The target is a YwqH-like family protein from the Bacillaceae, or possibly one domain of it. Its site is a helical surface that brings together residues from near both ends of the chain. The binder is a nanobody of 114 residues, numbered sequentially and not by an antibody scheme. All structures and binding outcomes here are computed predictions, and none comes from an experiment.

Target sequence: MSYLNTLYARRNRVSNQLHQTRQQHATASDEVSRLSTAVSNLQSAVSDLRSSKSKIDKLTIQASSWKGEKESTFSNRYSSYQSAVNRYSNKADDAKECMEDDLRRAEERRQSLAANISNLQWSINSLDNQIRWERMSQQKG

Starting nanobody sequence: QVQLVESGGGLVQVGGSLRLSCVVSGSNSGFGTMGWYRQAPGKRREMVADIDFLGDPVYAGSVKGRFTISRDNAKKTSYLQMNNVKPEDTGVYYCRLMAPPPYWGQGTQVTVSS

Modelled complex:
């Protein structure tokens, strides 16, 4: 009886761990989904910014159309615009790299949890066989 | 194909220590309870210890307090640390993986000498 009681206790513990691990896997899967969406949204925002900048840059201002102080004022304002866009783009790229690192770690955790679920299911199958064999042995003896 | 490879057996003095290892190899096999069994000459094979996937050990009364079973799931390895060995610990030690079907290792001889 004591070994059979041990097998039942092991099965209950593995079953509880399987339930808990499935919940953790669902949470990790949600995190992967949210981070993947955030990276995609950030990539799209940066792409949109670069497209808009390209359109503005194609609006070429010829020097003969802008003389004196008005040309100098425009050049200073345009340079300030270019600096602001570059700073924003660089910050967005840095943020994207951080999110990609977080996404990689979240996916590794999700995959580890999936592997644990598979192993826990296998362990329950093994314990069920052990319980069956132990019950048969005790009934004969 | 699942294979169990035992190592660490040999000659040990009474009161000494010995560590047995069992590595499970094979693709995609599940990981159930791992156990150590032994068979002395002229006797039936008996359970020494086993350990479930979550690390819960069970020991035969004759080895409790002297032997320690452990496992490393990342390495698919079970260990049996044998301390304060006695002459009655002499025998062939077999690793077992409780899977459908159960698997046995080839055995490793442990001989305790005075």
């Amino acid at each position: 009886m004591s070994y059979l009681n041990t097998l039942y206790a092991r099965r209950n513990r593995v079953s509880n761990q399987l339930h808990q691990t499935r919940q953790q896997h669902a949470t990790a899967s949600d995190e992967v989904s949210r981070l993947s969406t955030a990276v995609s949204n950030l990539q799209s925002a940066v792409s949109d910014l670069r497209s808009s900048k390209s359109k503005i840059d194609k609006l070429t201002i010829q020097a003969s159309s802008w003389k004196g102080e008005k040309e100098s004022t425009f050049s200073n304002r345009y340079s300030s615009y270019q600096s602001a866009v570059n700073r924003y783009s660089n910050k967005a790229d840095d943020a994207k790299e951080c999110m990609e690192d977080d996404l990689r770690r979240a996916e590794e955790r999700r995959q580890s949890l999936a592997a644990n679920i598979s192993n826990l299911q296998w362990s329950i199958n093994s314990l069920d066989n052990q319980i069956r064999w132990e019950r048969m042995s005790q009934q004969k003896g | 194909q699942v294979q169990l490879v035992e190592s660490g057996g040999g000659l040990v003095q009474v009161g000494g220590s010995l560590r047995l290892s069992c590595v499970v190899s094979g693709s995609n096999s599940g990981f159930g309870t791992m156990g150590w069994y032994r068979q002395a000459p002229g006797k039936r094979r008996e359970m020494v210890a086993d350990i479930d996937f979550l690390g819960d050990p069970v020991y035969a009364g004759s080895v409790k307090g002297r032997f320690t079973i452990s496992r490393d799931n990342a390495k698919k390895t079970s260990y049996l640390q044998m301390n304060n060995v006695k002459p009655e610990d002499t025998g062939v030690y077999y690793c077992r993986l409780m899977a459908p079907p159960p698997y046995w290792g080839q055995g490793t001889q442990v001989t305790v000498s005075s």

At the start, the nanobody's CDR2 loop faces target Arg10 and Arg13 with Asp50, Asp52 and Asp56. In the same loop, Phe53 rests on target Asn119 and Leu120, and Leu54 on Arg13, Val14 and Gln17. Target Tyr3 meets the binder's Met47, Asp50 and Val58, while CDR3 reaches target Trp122, Ser126, Gln130 and Trp133. Each trial mutates the best design so far, called the reference.

In trial 1, V58W+M98A is predicted to strengthen binding greatly. In CDR2, Val58 packs only against target Tyr3, whereas the broad tryptophan ring also covers Thr6. In CDR3, Ala98 keeps both the backbone hydrogen bond to target Ser126 and the contact with Gln130, so neither requires methionine's length. Added burial at 58 may explain the gain, although the two mutations are not separated. This variant becomes the reference.

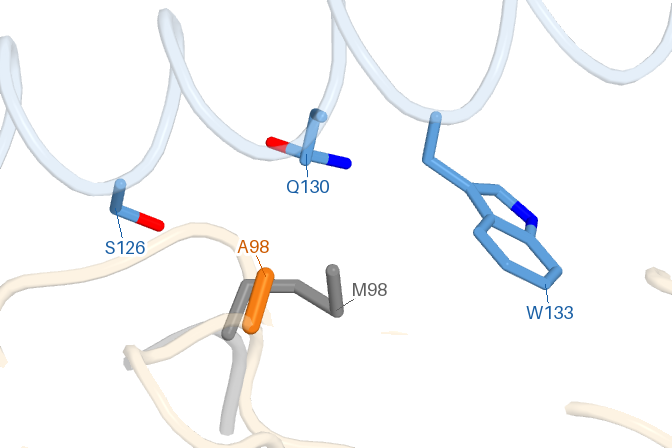
M98A beside target Ser126, Gln130 and Trp133, with the old side chain gray, the new one orange and target residues blue. Throughout, dashed lines are the polar contacts of just the one model drawn; the text follows the consensus of the predictions, so the two can differ.

Trial 2 gives the F53Y+P57Y variant, which is predicted to bind less tightly than the reference. Tyrosine's hydroxyl allows a hydrogen bond to target Asn119, but the packing of Phe53 against Ser123 is lost. Position 57, also in CDR2, only grazes target Arg10 with either side chain. A polar group near target Leu120, or the loss of proline's rigidity, could outweigh the new bond.

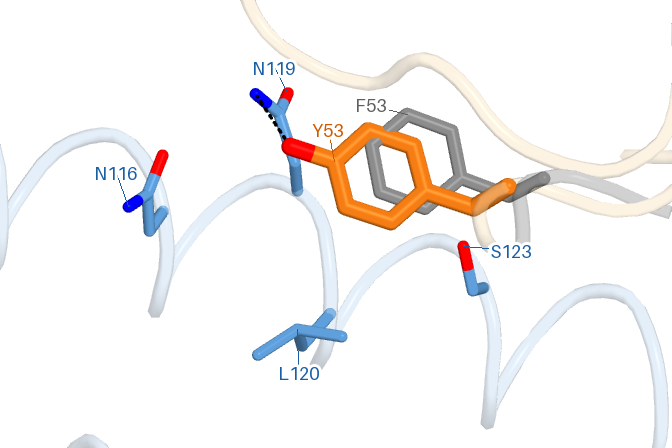
F53Y with target Asn116, Asn119, Leu120 and Ser123.

In trial 3, the binder bearing G32N+D50H falls far below the reference in predicted binding, and no reliable complex emerges. In the reference, Asp50 hydrogen-bonds to target Tyr3 and forms a salt bridge with Arg10, which histidine cannot supply. Gly32 in CDR1 lies at the margin of target Trp122 and Ser126, where a side chain might also crowd the interface.

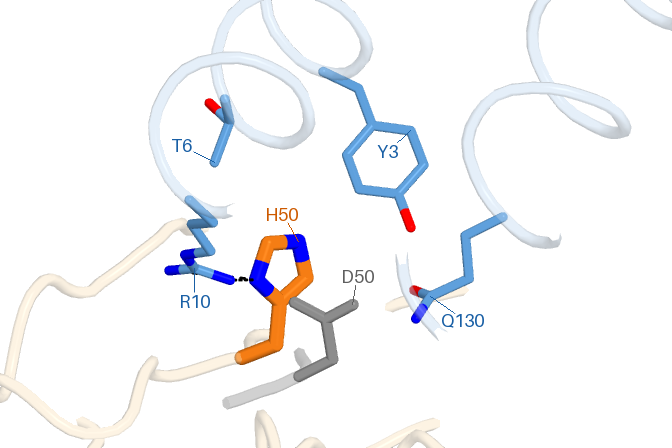
D50H with target Tyr3, Thr6, Arg10 and Gln130.

Trial 4 introduces N28R+D50Y+D56E, with a large predicted loss of affinity. The variant cannot be placed confidently, so only the old contacts offer clues. Asn28 in CDR1 lies against target Trp122, and both aspartates pair with Arg10. Glu56 preserves the charge at greater length, while Tyr50 removes it and adds bulk. Losing Asp50 is a suspect shared with trial 3.

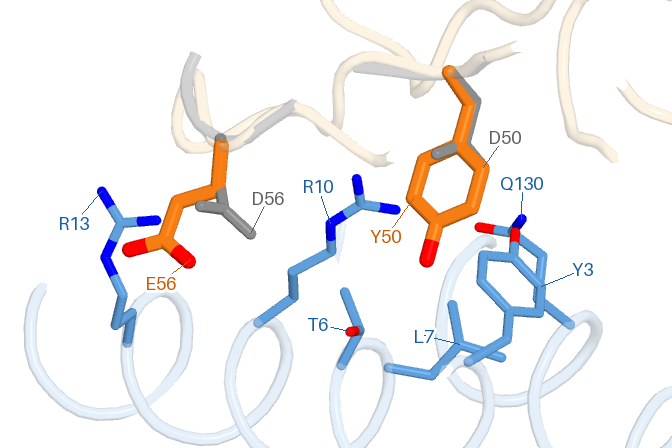
D56E and D50Y laid onto the earlier design's pose, near target Tyr3, Arg10 and Arg13.

After W58V+A98L in trial 5, the binder likely binds much more loosely, and its position on the target is uncertain. Valine gives up the ring that covers target Tyr3 and Thr6. Leucine puts a branched side chain where Ala98 sits close to target Ser126 and Gln130. Either change, or their combination, could be responsible.

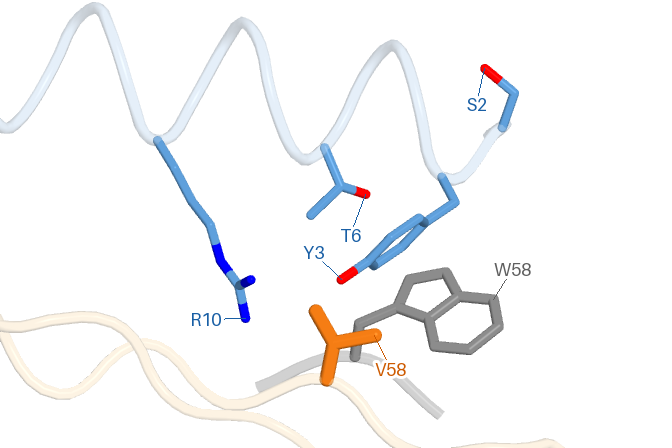
W58V with target Ser2, Tyr3, Thr6 and Arg10.

In trial 6, F53L+P100I strengthens predicted binding. Leu53 retains the packing on target Asn119 and Leu120, though not on Ser123. In CDR3, Pro100 has no consistent partner, whereas Ile100 reaches target Asn129. The new contact and a smaller, more flexible side chain at 53 plausibly outweigh the lost contacts of binder Thr33 and Ala98 with target Gln130. Both mutations enter the reference.

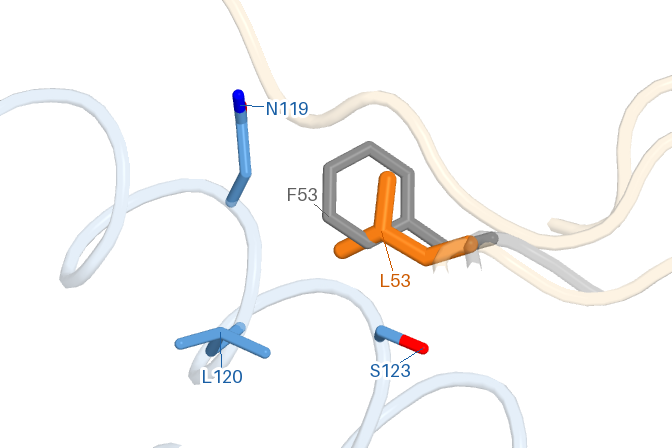
F53L with target Asn119, Leu120 and Ser123.

The D52G+L54R variant of trial 7 is expected to bind far less tightly, and it yields no dependable model of the complex. Glycine removes the CDR2 side chain that lies against target Arg10. Arginine replaces the leucine that packs on target Arg13, Val14 and Gln17. Both changes make the loop more positive opposite the target's arginines, so repulsion is a reasonable inference.

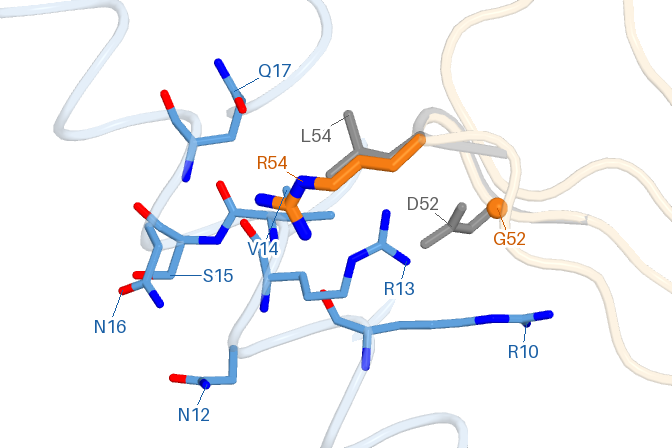
L54R and D52G laid onto the earlier design's pose, near target Arg10, Arg13, Val14 and Gln17.

In trial 8, the binder bearing S29V+F31L+L53I is predicted to outperform the reference. In CDR1, Val29 now packs on target Trp122 and Leu31 on Asn119, where the old residues make only glancing contacts. Ile53 adds target Val14 and Ser123 to Asn119 and Leu120, bridging the two helical segments. Binder Asp52 also gains a salt bridge to target Arg10, and Ala98 regains Gln130. Closer nonpolar fit probably underlies the improvement, and all three mutations are carried forward.

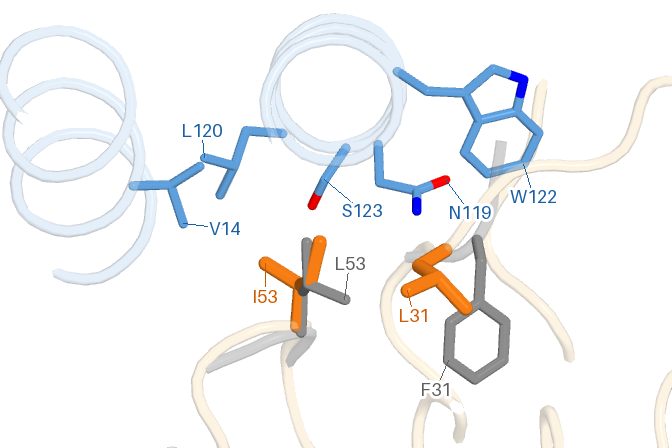
L53I and F31L with target Val14, Asn119, Leu120, Trp122 and Ser123.

Trial 9 restores three starting residues with I53F+A98M+I100P and shows a large drop in predicted affinity. Phe53 misses target Val14, and Pro100 scarcely reaches Asn129. Met98 makes a backbone hydrogen bond to target Ser126, and binder Thr33 and Pro102 pick up Gln130 and Trp133, but these evidently do not compensate. The result suggests that one or both isoleucines matter.

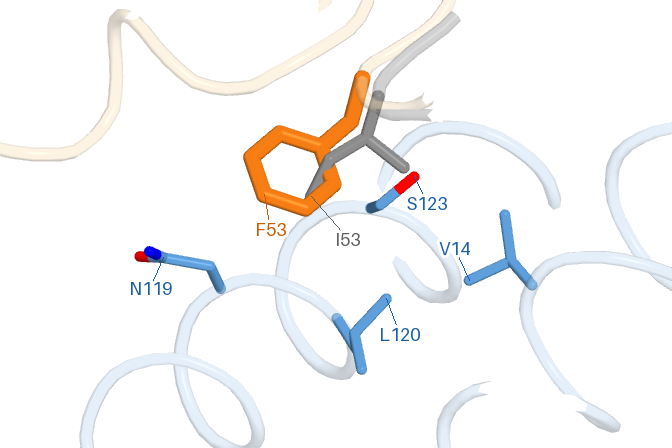
I53F with target Val14, Asn119, Leu120 and Ser123.

After W58V+A98M in trial 10, the binder likely binds about as before, and the reference stays. Val58 loses the packing on target Tyr3 and Thr6, while Met98 keeps Gln130 and adds the backbone bond to Ser126. This exactly reverses trial 1, yet has no comparable cost. The contacts do not explain the difference, although the mutations adopted since may make this pair less important.

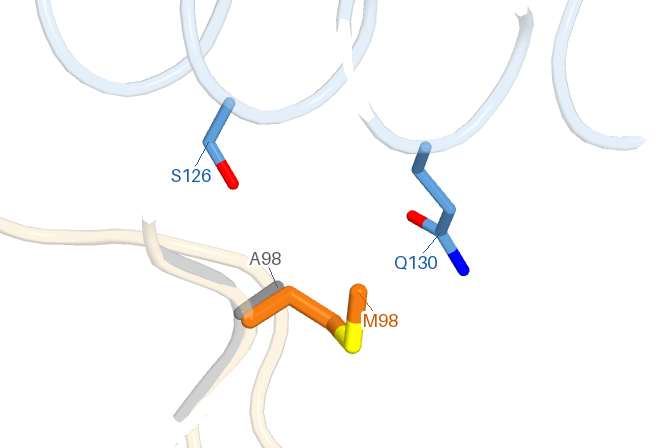
A98M with target Ser126 and Gln130.

In trial 11, I51L+L54I+R96K sharply weakens predicted binding. Position 51 remains marginal to target Arg10, Ile54 keeps leucine's partners Arg13, Val14 and Gln17, and Lys96 in CDR3 loses a faint contact with Gln130. A clearer change appears at the unmutated Ile53, which comes away from target Val14 and Leu120. Altered branching in its neighbours may shift CDR2, so even conservative mutations need not preserve fit.

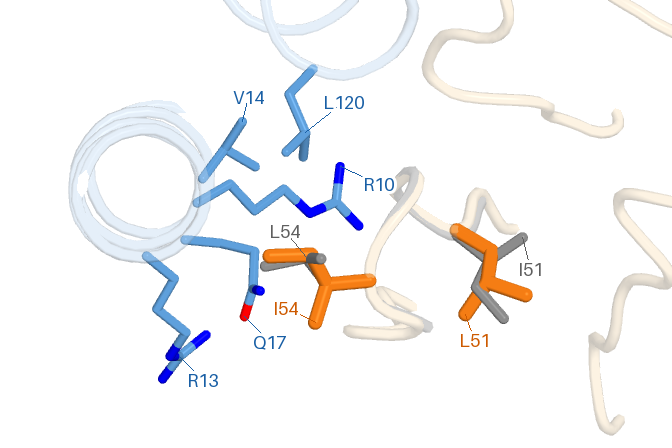
L54I and I51L with target Arg10, Arg13, Val14, Gln17 and Leu120.

Trial 12 gives N28L+I53N+P57S, a variant predicted to bind far less tightly and left without a trustworthy placement. Asn28 and Pro57 hardly touch the target in the reference, but Ile53 is central. Asparagine there would bring a polar amide against target Val14 and Leu120, a probable penalty. Replacing Pro57 may also loosen the loop.

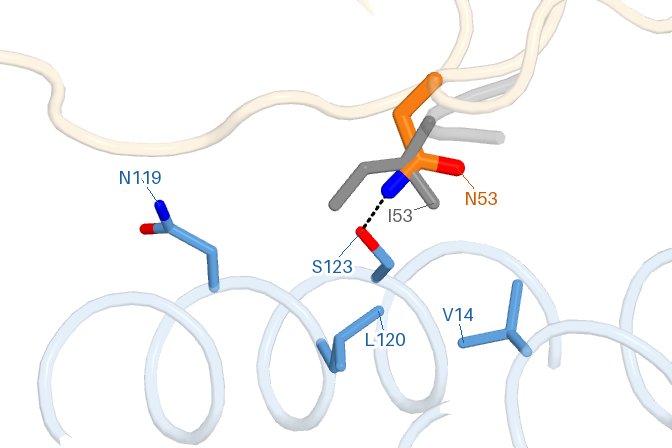
I53N with target Val14, Asn119, Leu120 and Ser123.

In trial 13, the binder bearing V29F+A98L underperforms the reference in predicted binding. Phe29 fails to keep valine's contact with target Trp122, so a larger hydrophobic group does not ensure more packing. Leu98 touches both target Ser126 and Gln130, and binder Leu31 gains a backbone hydrogen bond to Asn119, without a net benefit. Leu98 also appears in trial 5 and may share the blame.

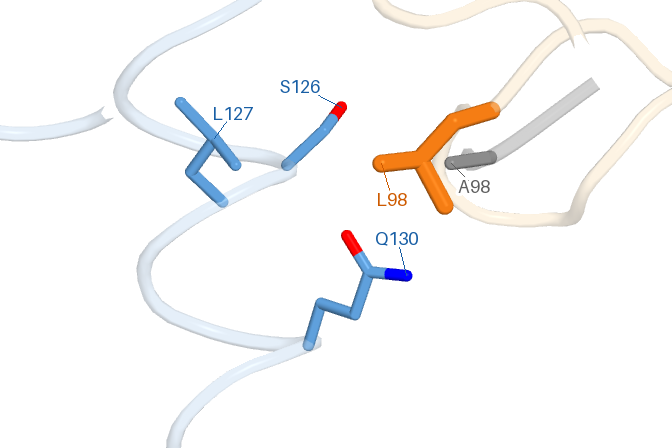
A98L with target Ser126, Leu127 and Gln130.

Trial 14 introduces D50R+A99I, with a severe predicted loss of affinity and no convincing bound arrangement. Arg50 would set a positive charge against target Arg10, in place of the aspartate that engages both it and Tyr3. Ile99 adds bulk where a small CDR3 alanine meets target Trp122. Every replacement of Asp50 accompanies a large loss, though always alongside other mutations.

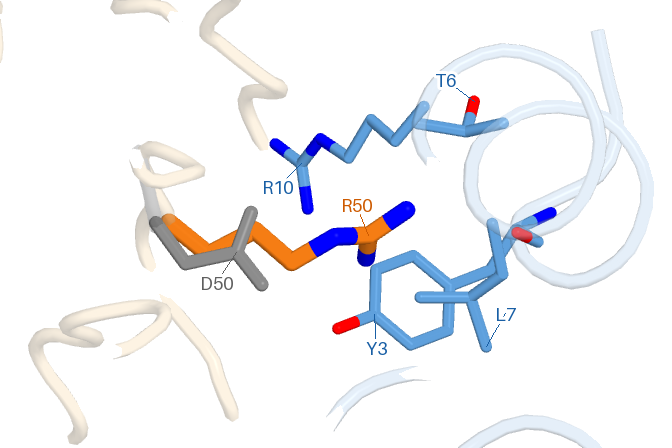
D50R laid onto the earlier design's pose, near target Tyr3, Thr6, Leu7 and Arg10.

After D52E+A99Y in trial 15, the binder likely binds much more loosely. Glu52 still touches target Arg10 but loses the salt bridge, suggesting that reach matters as well as charge. Tyr99 packs on target Trp122 as alanine does, while binder Val29 loses its contact with that residue. The larger ring may displace CDR1 from their shared partner.

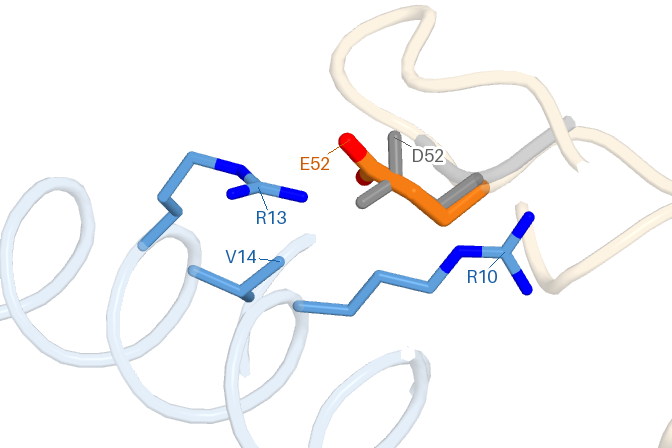
D52E with target Arg10, Arg13 and Val14.

In trial 16, R96K+I100V leaves predicted binding essentially as it is, and the reference is retained. Val100 still packs on target Asn129, so a shorter branched side chain appears sufficient. Lys96 gives up only the faint contact with target Gln130. Its tolerance here points toward the CDR2 mutations as the cause of the loss in trial 11.

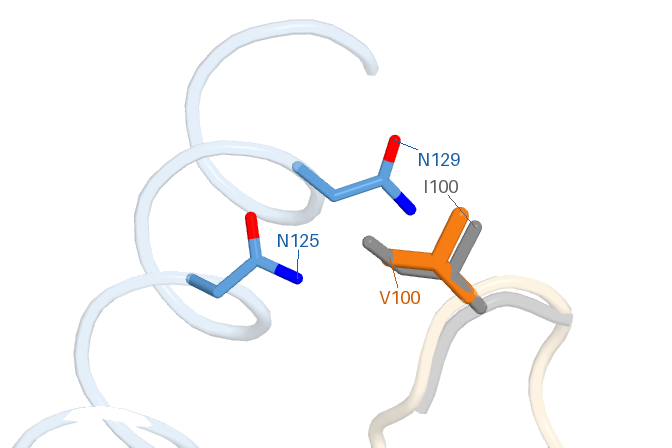
I100V with target Asn125 and Asn129.

The G30Y+I51Q variant of trial 17 is predicted to bind less tightly than the reference. Tyr30 packs on target Ser118 and Trp122, which glycine cannot do, but its CDR1 neighbours Val29 and Leu31 lose their packing on Trp122 and Asn119. Gln51 remains peripheral to target Arg10, and binder Asp52 loses its salt bridge there. The new contacts seem to come at the expense of more useful ones.

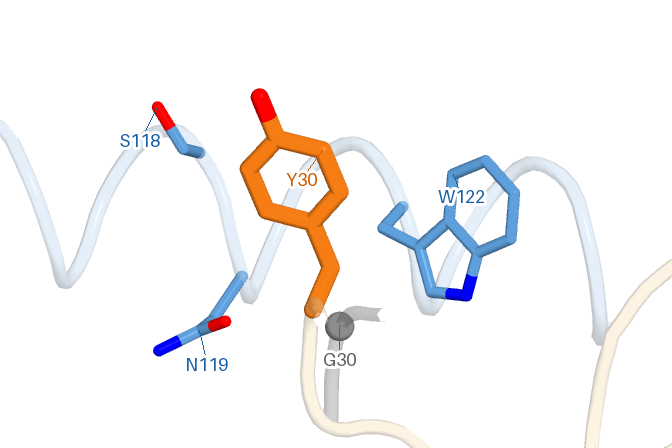
G30Y with target Ser118, Asn119 and Trp122.

In trial 18, the binder bearing I53Q+A98Q falls well below the reference in predicted binding, by a large margin. Gln53 hydrogen-bonds to target Ser123 but abandons isoleucine's packing, and Gln98 bonds to Ser126 while keeping Gln130. Binder Val29, Leu31 and Leu54 lose their contacts with target Trp122, Asn119 and Val14, respectively. Hydrogen bonds appear to be a poor exchange for this nonpolar fit.

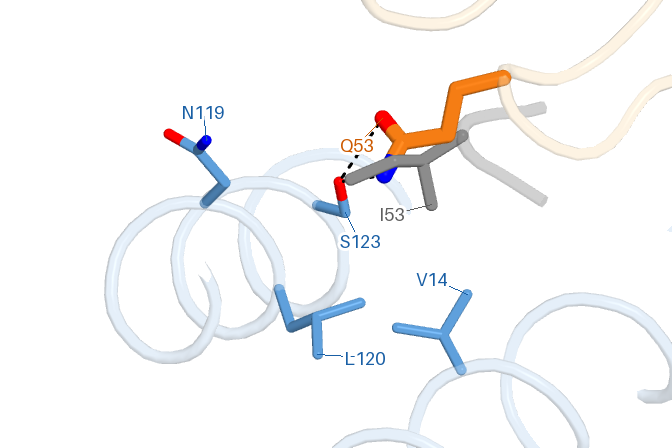
I53Q with target Val14, Asn119, Leu120 and Ser123.

The best design overall is the reference from trial 8, carrying S29V+F31L+F53I+V58W+M98A+P100I. Its interface is modelled with confidence, and it is predicted to bind far better than the starting nanobody.

Final nanobody sequence: QVQLVESGGGLVQVGGSLRLSCVVSGSNVGLGTMGWYRQAPGKRREMVADIDILGDPWYAGSVKGRFTISRDNAKKTSYLQMNNVKPEDTGVYYCRLAAIPPYWGQGTQVTVSS

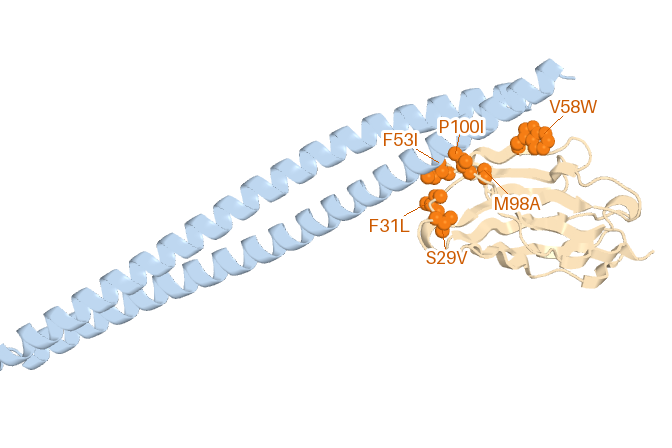
The final complex, with the target pale blue, the binder pale orange and side chains that differ from the start as orange spheres.

Against this target, the predictions favor an acidic CDR2 with closely fitted aliphatic residues. Binder Asp50, Asp52 and Asp56 answer target Arg10 and Arg13, and Asp50 also bonds to Tyr3. Ile53 spans target Val14, Asn119, Leu120 and Ser123, with Leu54 beside it on Arg13, Val14 and Gln17. Compact nonpolar residues suit the other loops: Val29, Leu97 and Ala99 against target Trp122, Leu31 against Asn119, and isoleucine or valine at 100 against Asn129. Trp58 and Ala98 help as a pair early on, but are dispensable as a pair in the final design.

The predictions disfavor removing or lengthening the aspartates, placing positive charge opposite the arginines, putting polar side chains at 53, and crowding target Trp122 with large rings. Because every trial combines mutations, these preferences are inferences from patterns, and none is the isolated effect of a single residue.